# Side-chain replacements in a nanobody against quinol monooxygenase YgiN

The target was the quinol monooxygenase YgiN from Algoriphagus.

Target sequence: MKKIQFHAQFNIHPGKEDEFKDLIPQCIEQVKANETGAEQYEWYFNSTGTVCHVLETYTNSKALLAHVANMNKLLEKAFSIADFEGNIYGNLSSELQEMISKLPITNYCLYQSL

Starting nanobody, numbered sequentially along the chain: QWQLVESGGGLVQAGGSLRLSCTASGFERFILFMGWYRQTAGNEREWVAWINILGRPKYADSVKGRFTISRDNAKNTVYLQMNSLKPEDTAVYYCAAANRLPGDRPRAEYWGQGTPVTVSS

Structure prediction before any mutation:
Amino acid sequence: MKKIQFHAQFNIHPGKEDEFKDLIPQCIEQVKANETGAEQYEWYFNSTGTVCHVLETYTNSKALLAHVANMNKLLEKAFSIADFEGNIYGNLSSELQEMISKLPITNYCLYQSL
Amino acid sequence: QWQLVESGGGLVQAGGSLRLSCTASGFERFILFMGWYRQTAGNEREWVAWINILGRPKYADSVKGRFTISRDNAKNTVYLQMNSLKPEDTAVYYCAAANRLPGDRPRAEYWGQGTPVTVSS
Repeated sequence: MKKIQFHAQFNIHPGKEDEFKDLIPQCIEQVKANETGAEQYEWYFNSTGTVCHVLETYTNSKALLAHVANMNKLLEKAFSIADFEGNIYGNLSSELQEMISKLPITNYCLYQSL
Repeated sequence: QWQLVESGGGLVQAGGSLRLSCTASGFERFILFMGWYRQTAGNEREWVAWINILGRPKYADSVKGRFTISRDNAKNTVYLQMNSLKPEDTAVYYCAAANRLPGDRPRAEYWGQGTPVTVSS
């Protein structure tokens, strides 16, 4: 299985909640328009709208790299108005490992499953 | 404590090339933007280029096509490749970093001590 799963967490800076929410439809439209390897792309908020989680699934490392390239400007804005961290699940290509190496992302490999 | 340390400055003939480096250390969070400004005596610092952590660059009009910014996130280092240098590129070059984006361009929050570049005619 070469699938990559990703969980992003954004702690939105105070007063930036509406600006952050305005990015989401733009992100979804860009994924729909330009990506064939995104299998899950779901945006969730806590009850106060101050913390956003994104659950993502990509067919392989190449698909996630393509997603980052496609989303570069929108991610730049998101990072500027929220504190980001993430968890990434799967066996990553060396290119993907290098891309995330200085980001606050922790990789986990599959141990066992149903 | 954070540091930004520039290197690679020096004397070069007009039409020549120079590569500046800046290494960041001691930052507790990732650095969204790294970039370069330059300053001549008696003038304000002039923005030259920025690059975000995902590799997207932006340049001042005066250097487009001649300068290339790149970033090695594993080394926490930003580079400025300066080609086709002109005497008007003579300045002290400052590494800068930012995590805030108040408009379409970051506002520098952290500064290096500067590395002088002289382009002789």

All structures and binding outcomes described here were computed predictions, not laboratory measurements.

## CDR1 and CDR3 beside target Glu76 to Ser80

Trial 1 made L32F/L101Y in the starting design, the first parent. Binder Leu32 in CDR1 had rested against target Phe79 and Ser80, and Leu101 in CDR3 against target Glu76 and Lys77. The predicted effect was strongly negative, and the nanobody could not be placed with confidence. The rings may have been too bulky for this helical surface, although their effects were not separated.

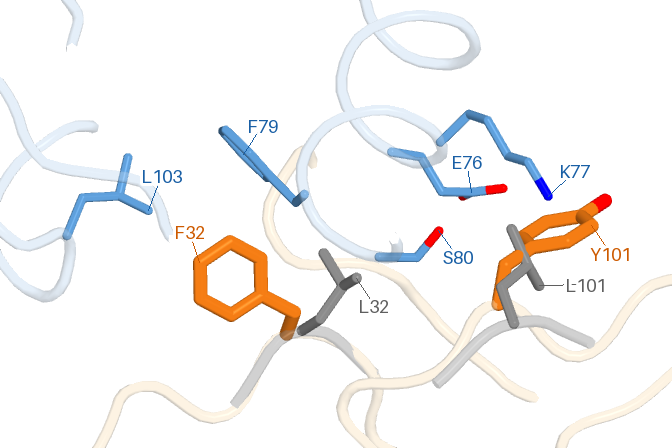
L32F/L101Y laid onto the parent's pose near target Glu76, Lys77, Phe79 and Ser80, with old side chains gray, new ones orange and target residues blue. Here and below, any dashes link polar atoms that lie close in one sampled model; the discussion ignores those that don't recur across predictions.

Trial 2, L32F/L54F/L101Y, combined the same pair with a replacement in CDR2. Binder Leu54 had contacted target Val68, Asn72, Leu75 and Phe79, and its backbone had hydrogen-bonded to Asn72. This set, too, was expected to hurt greatly. No reliable pose emerged, and because the pair had already done so much harm, the part played by Phe54 was unclear.

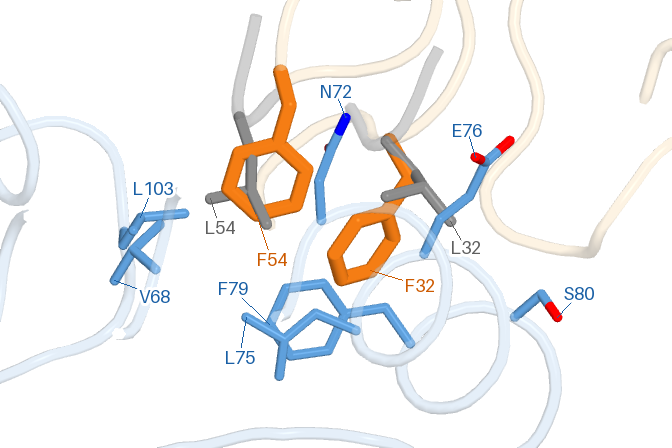
L54F and L32F near target Val68, Asn72, Leu75, Phe79 and Ser80.

## CDR2 and Leu32 around target Asn72 and Phe79

Trial 3 introduced L54V/G55R, shortening binder Leu54 in its largely hydrophobic site and replacing Gly55, which had only grazed target Asn72. A large negative effect was predicted, with no dependable binding mode. Valine may have fallen short of the surface that leucine reached, or the long, charged arginine may have disturbed the loop.

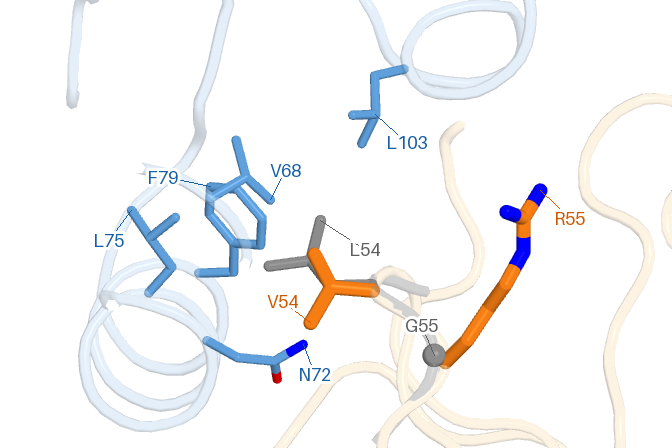
L54V/G55R laid onto the parent's pose near target Val68, Asn72, Leu75 and Phe79.

Trial 4 tested L32D alone, putting a carboxylate where the binder's leucine had met target Phe79 and Ser80. The replacement was expected to hurt severely, and the pose became uncertain. The likely cause was the cost of stripping water from a charged group beside a phenyl ring, together with the loss of nonpolar contact.

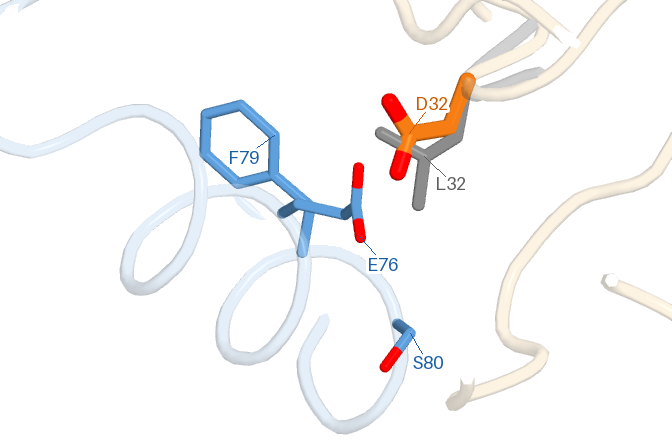
L32D laid onto the parent's pose beside target Glu76, Phe79 and Ser80.

Trial 5 altered CDR2 with N52K/I53Y/R56T. Binder Asn52 had hydrogen-bonded to target Asn72 and Glu76, and Ile53 had touched target Phe79 and Leu103. Binder Arg56 had lain along target Asn72 and Lys73 and formed a salt bridge with Glu76. The predicted effect was strongly negative, leaving no trustworthy structure. Disruption of the polar bonds to Glu76 was one plausible reason, and crowding by the tyrosine was another.

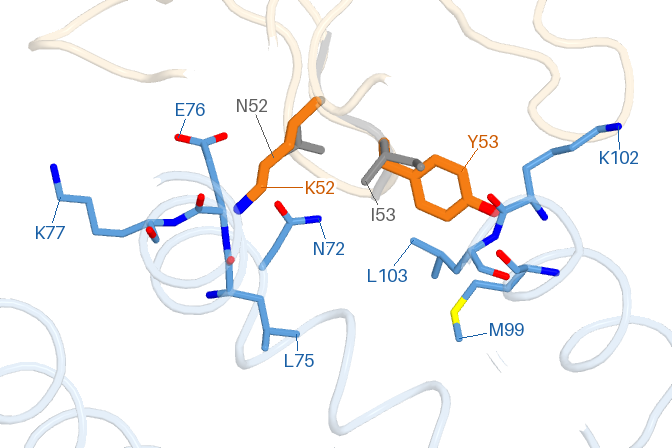
N52K and I53Y laid onto the parent's pose near target Asn72, Glu76, Met99 and Leu103.

Trial 6 made the single replacement L54Y, at the binder leucine seated among target Val68, Asn72, Leu75 and Phe79. On its own it had a large negative predicted effect, and the nanobody lost its well-defined placement. The site probably could not accommodate a longer, rigid side chain with a polar tip.

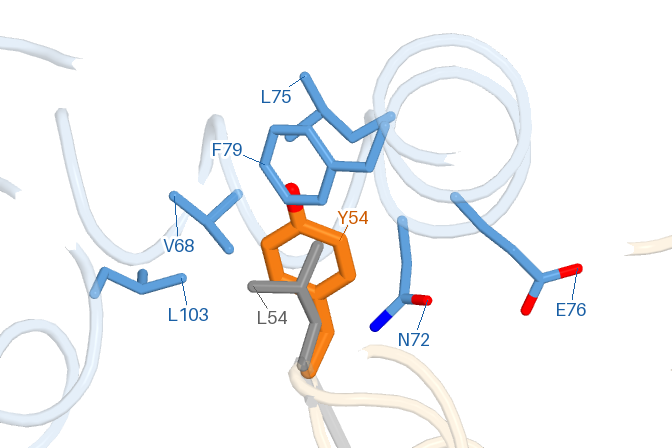
L54Y laid onto the parent's pose among target Val68, Asn72, Leu75 and Phe79.

Trial 7 combined I53W/R56L/L101D. Binder Ile53 had contacted target Phe79 and Leu103, Arg56 had paired with target Glu76, and Leu101 had leaned on target Glu76 and Lys77. The combination was expected to hurt badly and gave no reliable pose. Each replacement offered a possible explanation: tryptophan added bulk, leucine could not keep the salt bridge, and aspartate could bring a like charge close to Glu76.

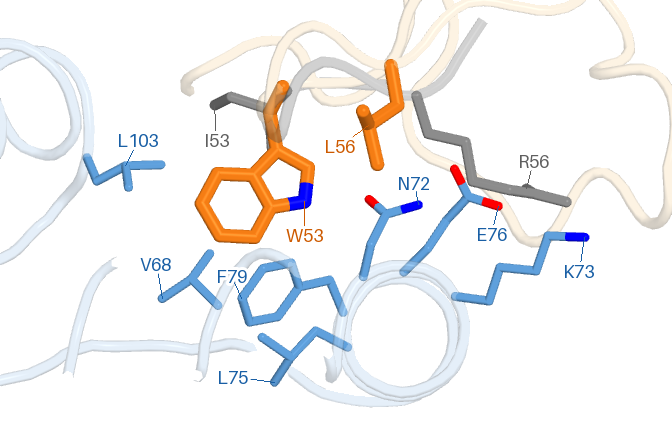
I53W and R56L near target Asn72, Lys73, Glu76, Phe79 and Leu103.

Trial 8, still on the starting design, made G55L at the binder glycine that had brushed target Asn72. The predicted effect was positive, and the variant became the parent. Leu55 itself made no lasting contact. In the framework, however, binder Asn73 gained a hydrogen bond to the backbone of target Met99, and the backbone of binder Ala74 gained one to target Ser101. Binder Leu54 lost its contacts with target Asn72, and Arg56 its packing against target Lys73. The benefit therefore seemed indirect, perhaps arising from a change in the shape or flexibility of CDR2.

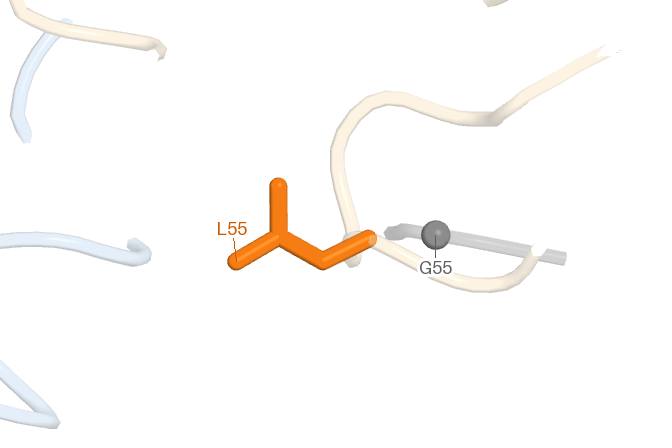
G55L, with no target residue near enough to be drawn.

Trial 9 applied I53F/L54I to the new parent. Binder Ile53 had sat against target Phe79 and Leu103, and Leu54 against target Val68, Leu75 and Phe79. The prediction was sharply negative, with no secure pose. Both positions had stayed hydrophobic, which suggested that side-chain shape mattered at one or both of them.

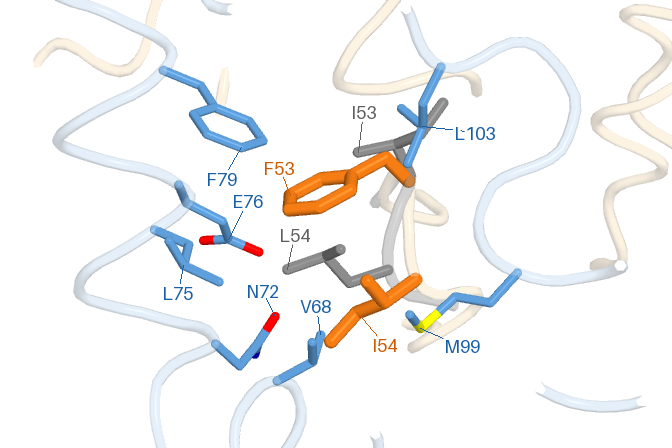
I53F/L54I near target Val68, Leu75, Phe79 and Leu103.

## CDR1 and CDR3 from target Lys77 to Phe84

Trial 10 made R29K/L32F/L101F. In this parent, binder Arg29 had formed a salt bridge with target Asp83, Leu32 had touched target Glu76 and Phe79, and Leu101 had touched target Glu76 and Lys77. The set was expected to hurt greatly, and the complex could not be modelled with confidence. Lysine preserved the positive charge, so the aromatic replacements, which resembled those of trial 1, were the likelier cause.

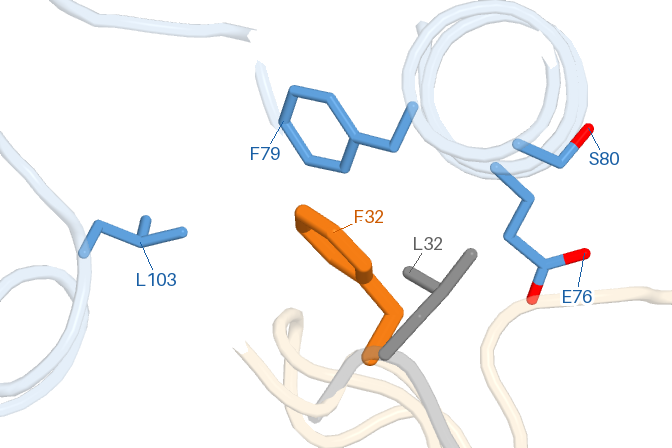
L32F laid onto the parent's pose near target Glu76, Phe79, Ser80 and Leu103.

Trial 11 introduced K58D/N99Q/P102K. Binder Lys58 in CDR2 and Pro102 in CDR3 had made no consistent contact with the target, and Asn99 in CDR3 had only just reached target Ser80. Together the replacements were expected to help, and all three were carried forward.

The new side chains engaged the target no more than the old ones had. Elsewhere, binder Leu54 recovered its packing and backbone hydrogen bond with target Asn72, and Leu101 gained contact with target Ser80. The framework hydrogen bonds from trial 8 disappeared, as did the packing of binder Asn52 against target Glu76. The loops may have settled better on the helical surface, but no single replacement could be credited.

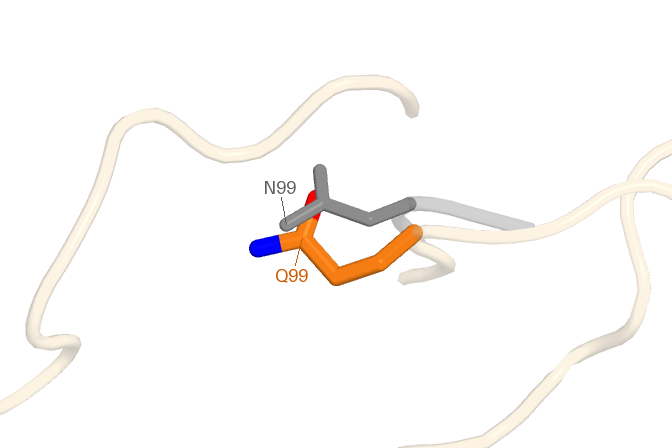
N99Q, with no target residue close enough to appear.

Trial 12 isolated L101Y, at a binder leucine that now lay against target Lys77 and Ser80. The predicted effect was negative, and the parent was retained. Tyr101 hydrogen-bonded to target Glu76 and contacted Glu76 and Ser80, but no longer Lys77. The added bond apparently did not make up for the leucine's fit against Lys77. The penalty was smaller than in trial 1, hinting that L32F had contributed there, although the parents differed.

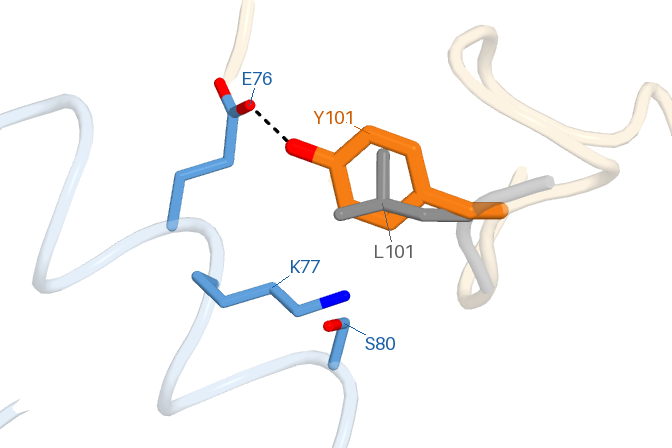
L101Y beside target Glu76, Lys77 and Ser80.

Trial 13 made R29Y/P57T. In the current parent, neither binder Arg29 in CDR1 nor Pro57 in CDR2 had held a stable contact with the target. A positive effect was predicted, and this variant became the parent. Tyr29 formed a hydrogen bond to the backbone of target Phe84, a strand residue, while Thr57 made no regular contact. The tyrosine plausibly anchored this edge of the interface, although an effect of Thr57 on the loop could not be excluded.

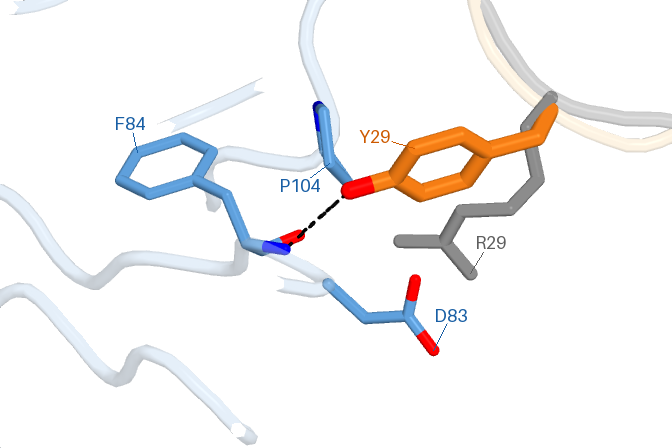
R29Y near target Asp83, Phe84 and Pro104.

## Binder Phe33 and target Glu76

Trial 14 combined Y29M/F33R/R100H. Binder Tyr29 had bonded to the backbone of target Phe84, Phe33 in CDR1 had rested on target Glu76, and Arg100 in CDR3 had lightly touched target His13 and Ser80. The predicted effect was strongly negative.

Neither Met29 nor His100 held on to the target. Arg33 lay against target Glu76 and formed a salt bridge with it, while binder Arg56 lost its own bridge and sat near the like charge of target Lys73. Added contacts of binder Phe30 with target Phe84 and of binder Asn52 with Glu76 did not compensate. The arginines may have competed for one carboxylate, and the loss of the Tyr29 bond may also have counted.

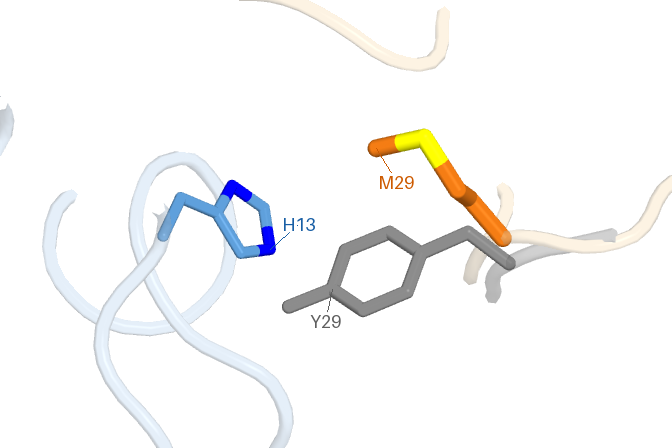
Y29M near target His13, with the parent laid onto the variant's pose.

Trial 15 made F33W/L55F/L101H. Binder Phe33 had contacted target Glu76, Leu55 had skimmed target Asn72, and Leu101 had met target Lys77 and Ser80. These replacements were expected to hurt severely. The pose shifted, with Trp33 touching and hydrogen-bonding to Glu76, Phe55 reaching target Met99, Lys102 and Leu103, and binder Leu54 also meeting Leu103. Meanwhile His101 disengaged, binder Tyr29 lost its bond to target Phe84, and binder Phe30 left target Leu103 and Pro104. The new contacts seemed to have come at the expense of more valuable ones in CDR1 and CDR3.

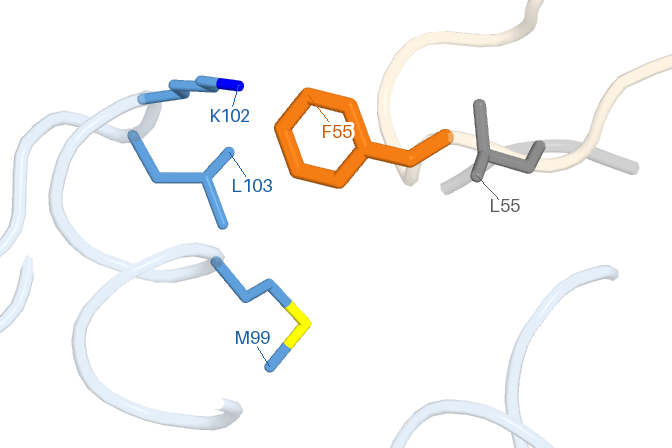
L55F beside target Met99, Lys102 and Leu103.

Trial 16 tested F33L alone, removing the binder ring that had lain against target Glu76. The predicted effect was large and negative, and no convincing pose remained. Leucine kept the position nonpolar, so the broad, flat shape of phenylalanine was probably what mattered, either for covering Glu76 or for supporting the neighboring loops.

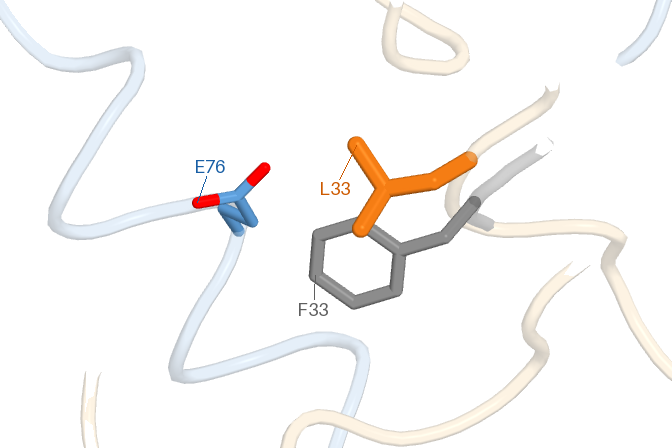
F33L beside target Glu76.

## The complete interface

The best design was the variant from trial 13, which carried R29Y/G55L/P57T/K58D/N99Q/P102K. Relative to the start, the combined predicted effect was strongly positive, and the interface was modelled with confidence.

Final nanobody: QWQLVESGGGLVQAGGSLRLSCTASGFEYFILFMGWYRQTAGNEREWVAWINILLRTDYADSVKGRFTISRDNAKNTVYLQMNSLKPEDTAVYYCAAAQRLKGDRPRAEYWGQGTPVTVSS

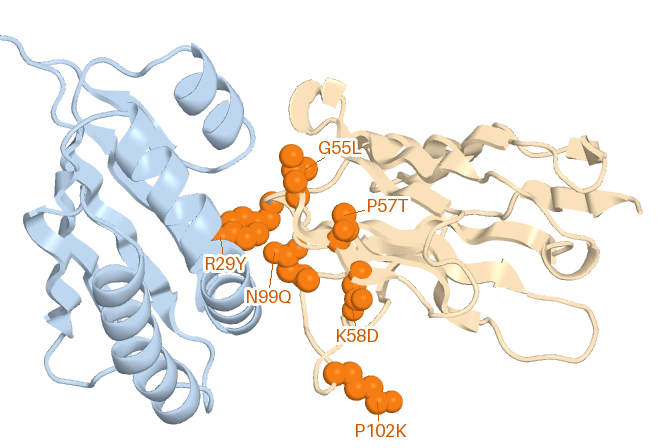
The whole final complex, with the target pale blue, the binder pale orange and the side chains that differ from the start shown as orange spheres.

The predictions favored a closely fitted hydrophobic core around target Phe79, formed by binder Phe30, Leu32, Ile53 and Leu54. Phe30 extended it to target Leu103 and Pro104, and Leu54 to target Val68 and Leu75. Beside this core, target Glu76 was best served by the ring of binder Phe33, a hydrogen bond from Asn52 and a salt bridge from Arg56. At the edges, the favored design placed binder Leu101 against target Lys77 and Ser80, binder Asn73 against target Lys102, and binder Tyr29 within hydrogen-bonding reach of the target's Phe84 backbone.

Single replacements argued against aspartate at binder position 32, leucine at 33, and tyrosine at 54 or 101. Aromatic residues at 32 or 53 and the removal of Arg56 were also disfavored, though they were tried only alongside other changes. Overall, the predictions favored leaving the core intact and varying the loop positions around it, and they did not reward new bonds gained at the cost of central contacts.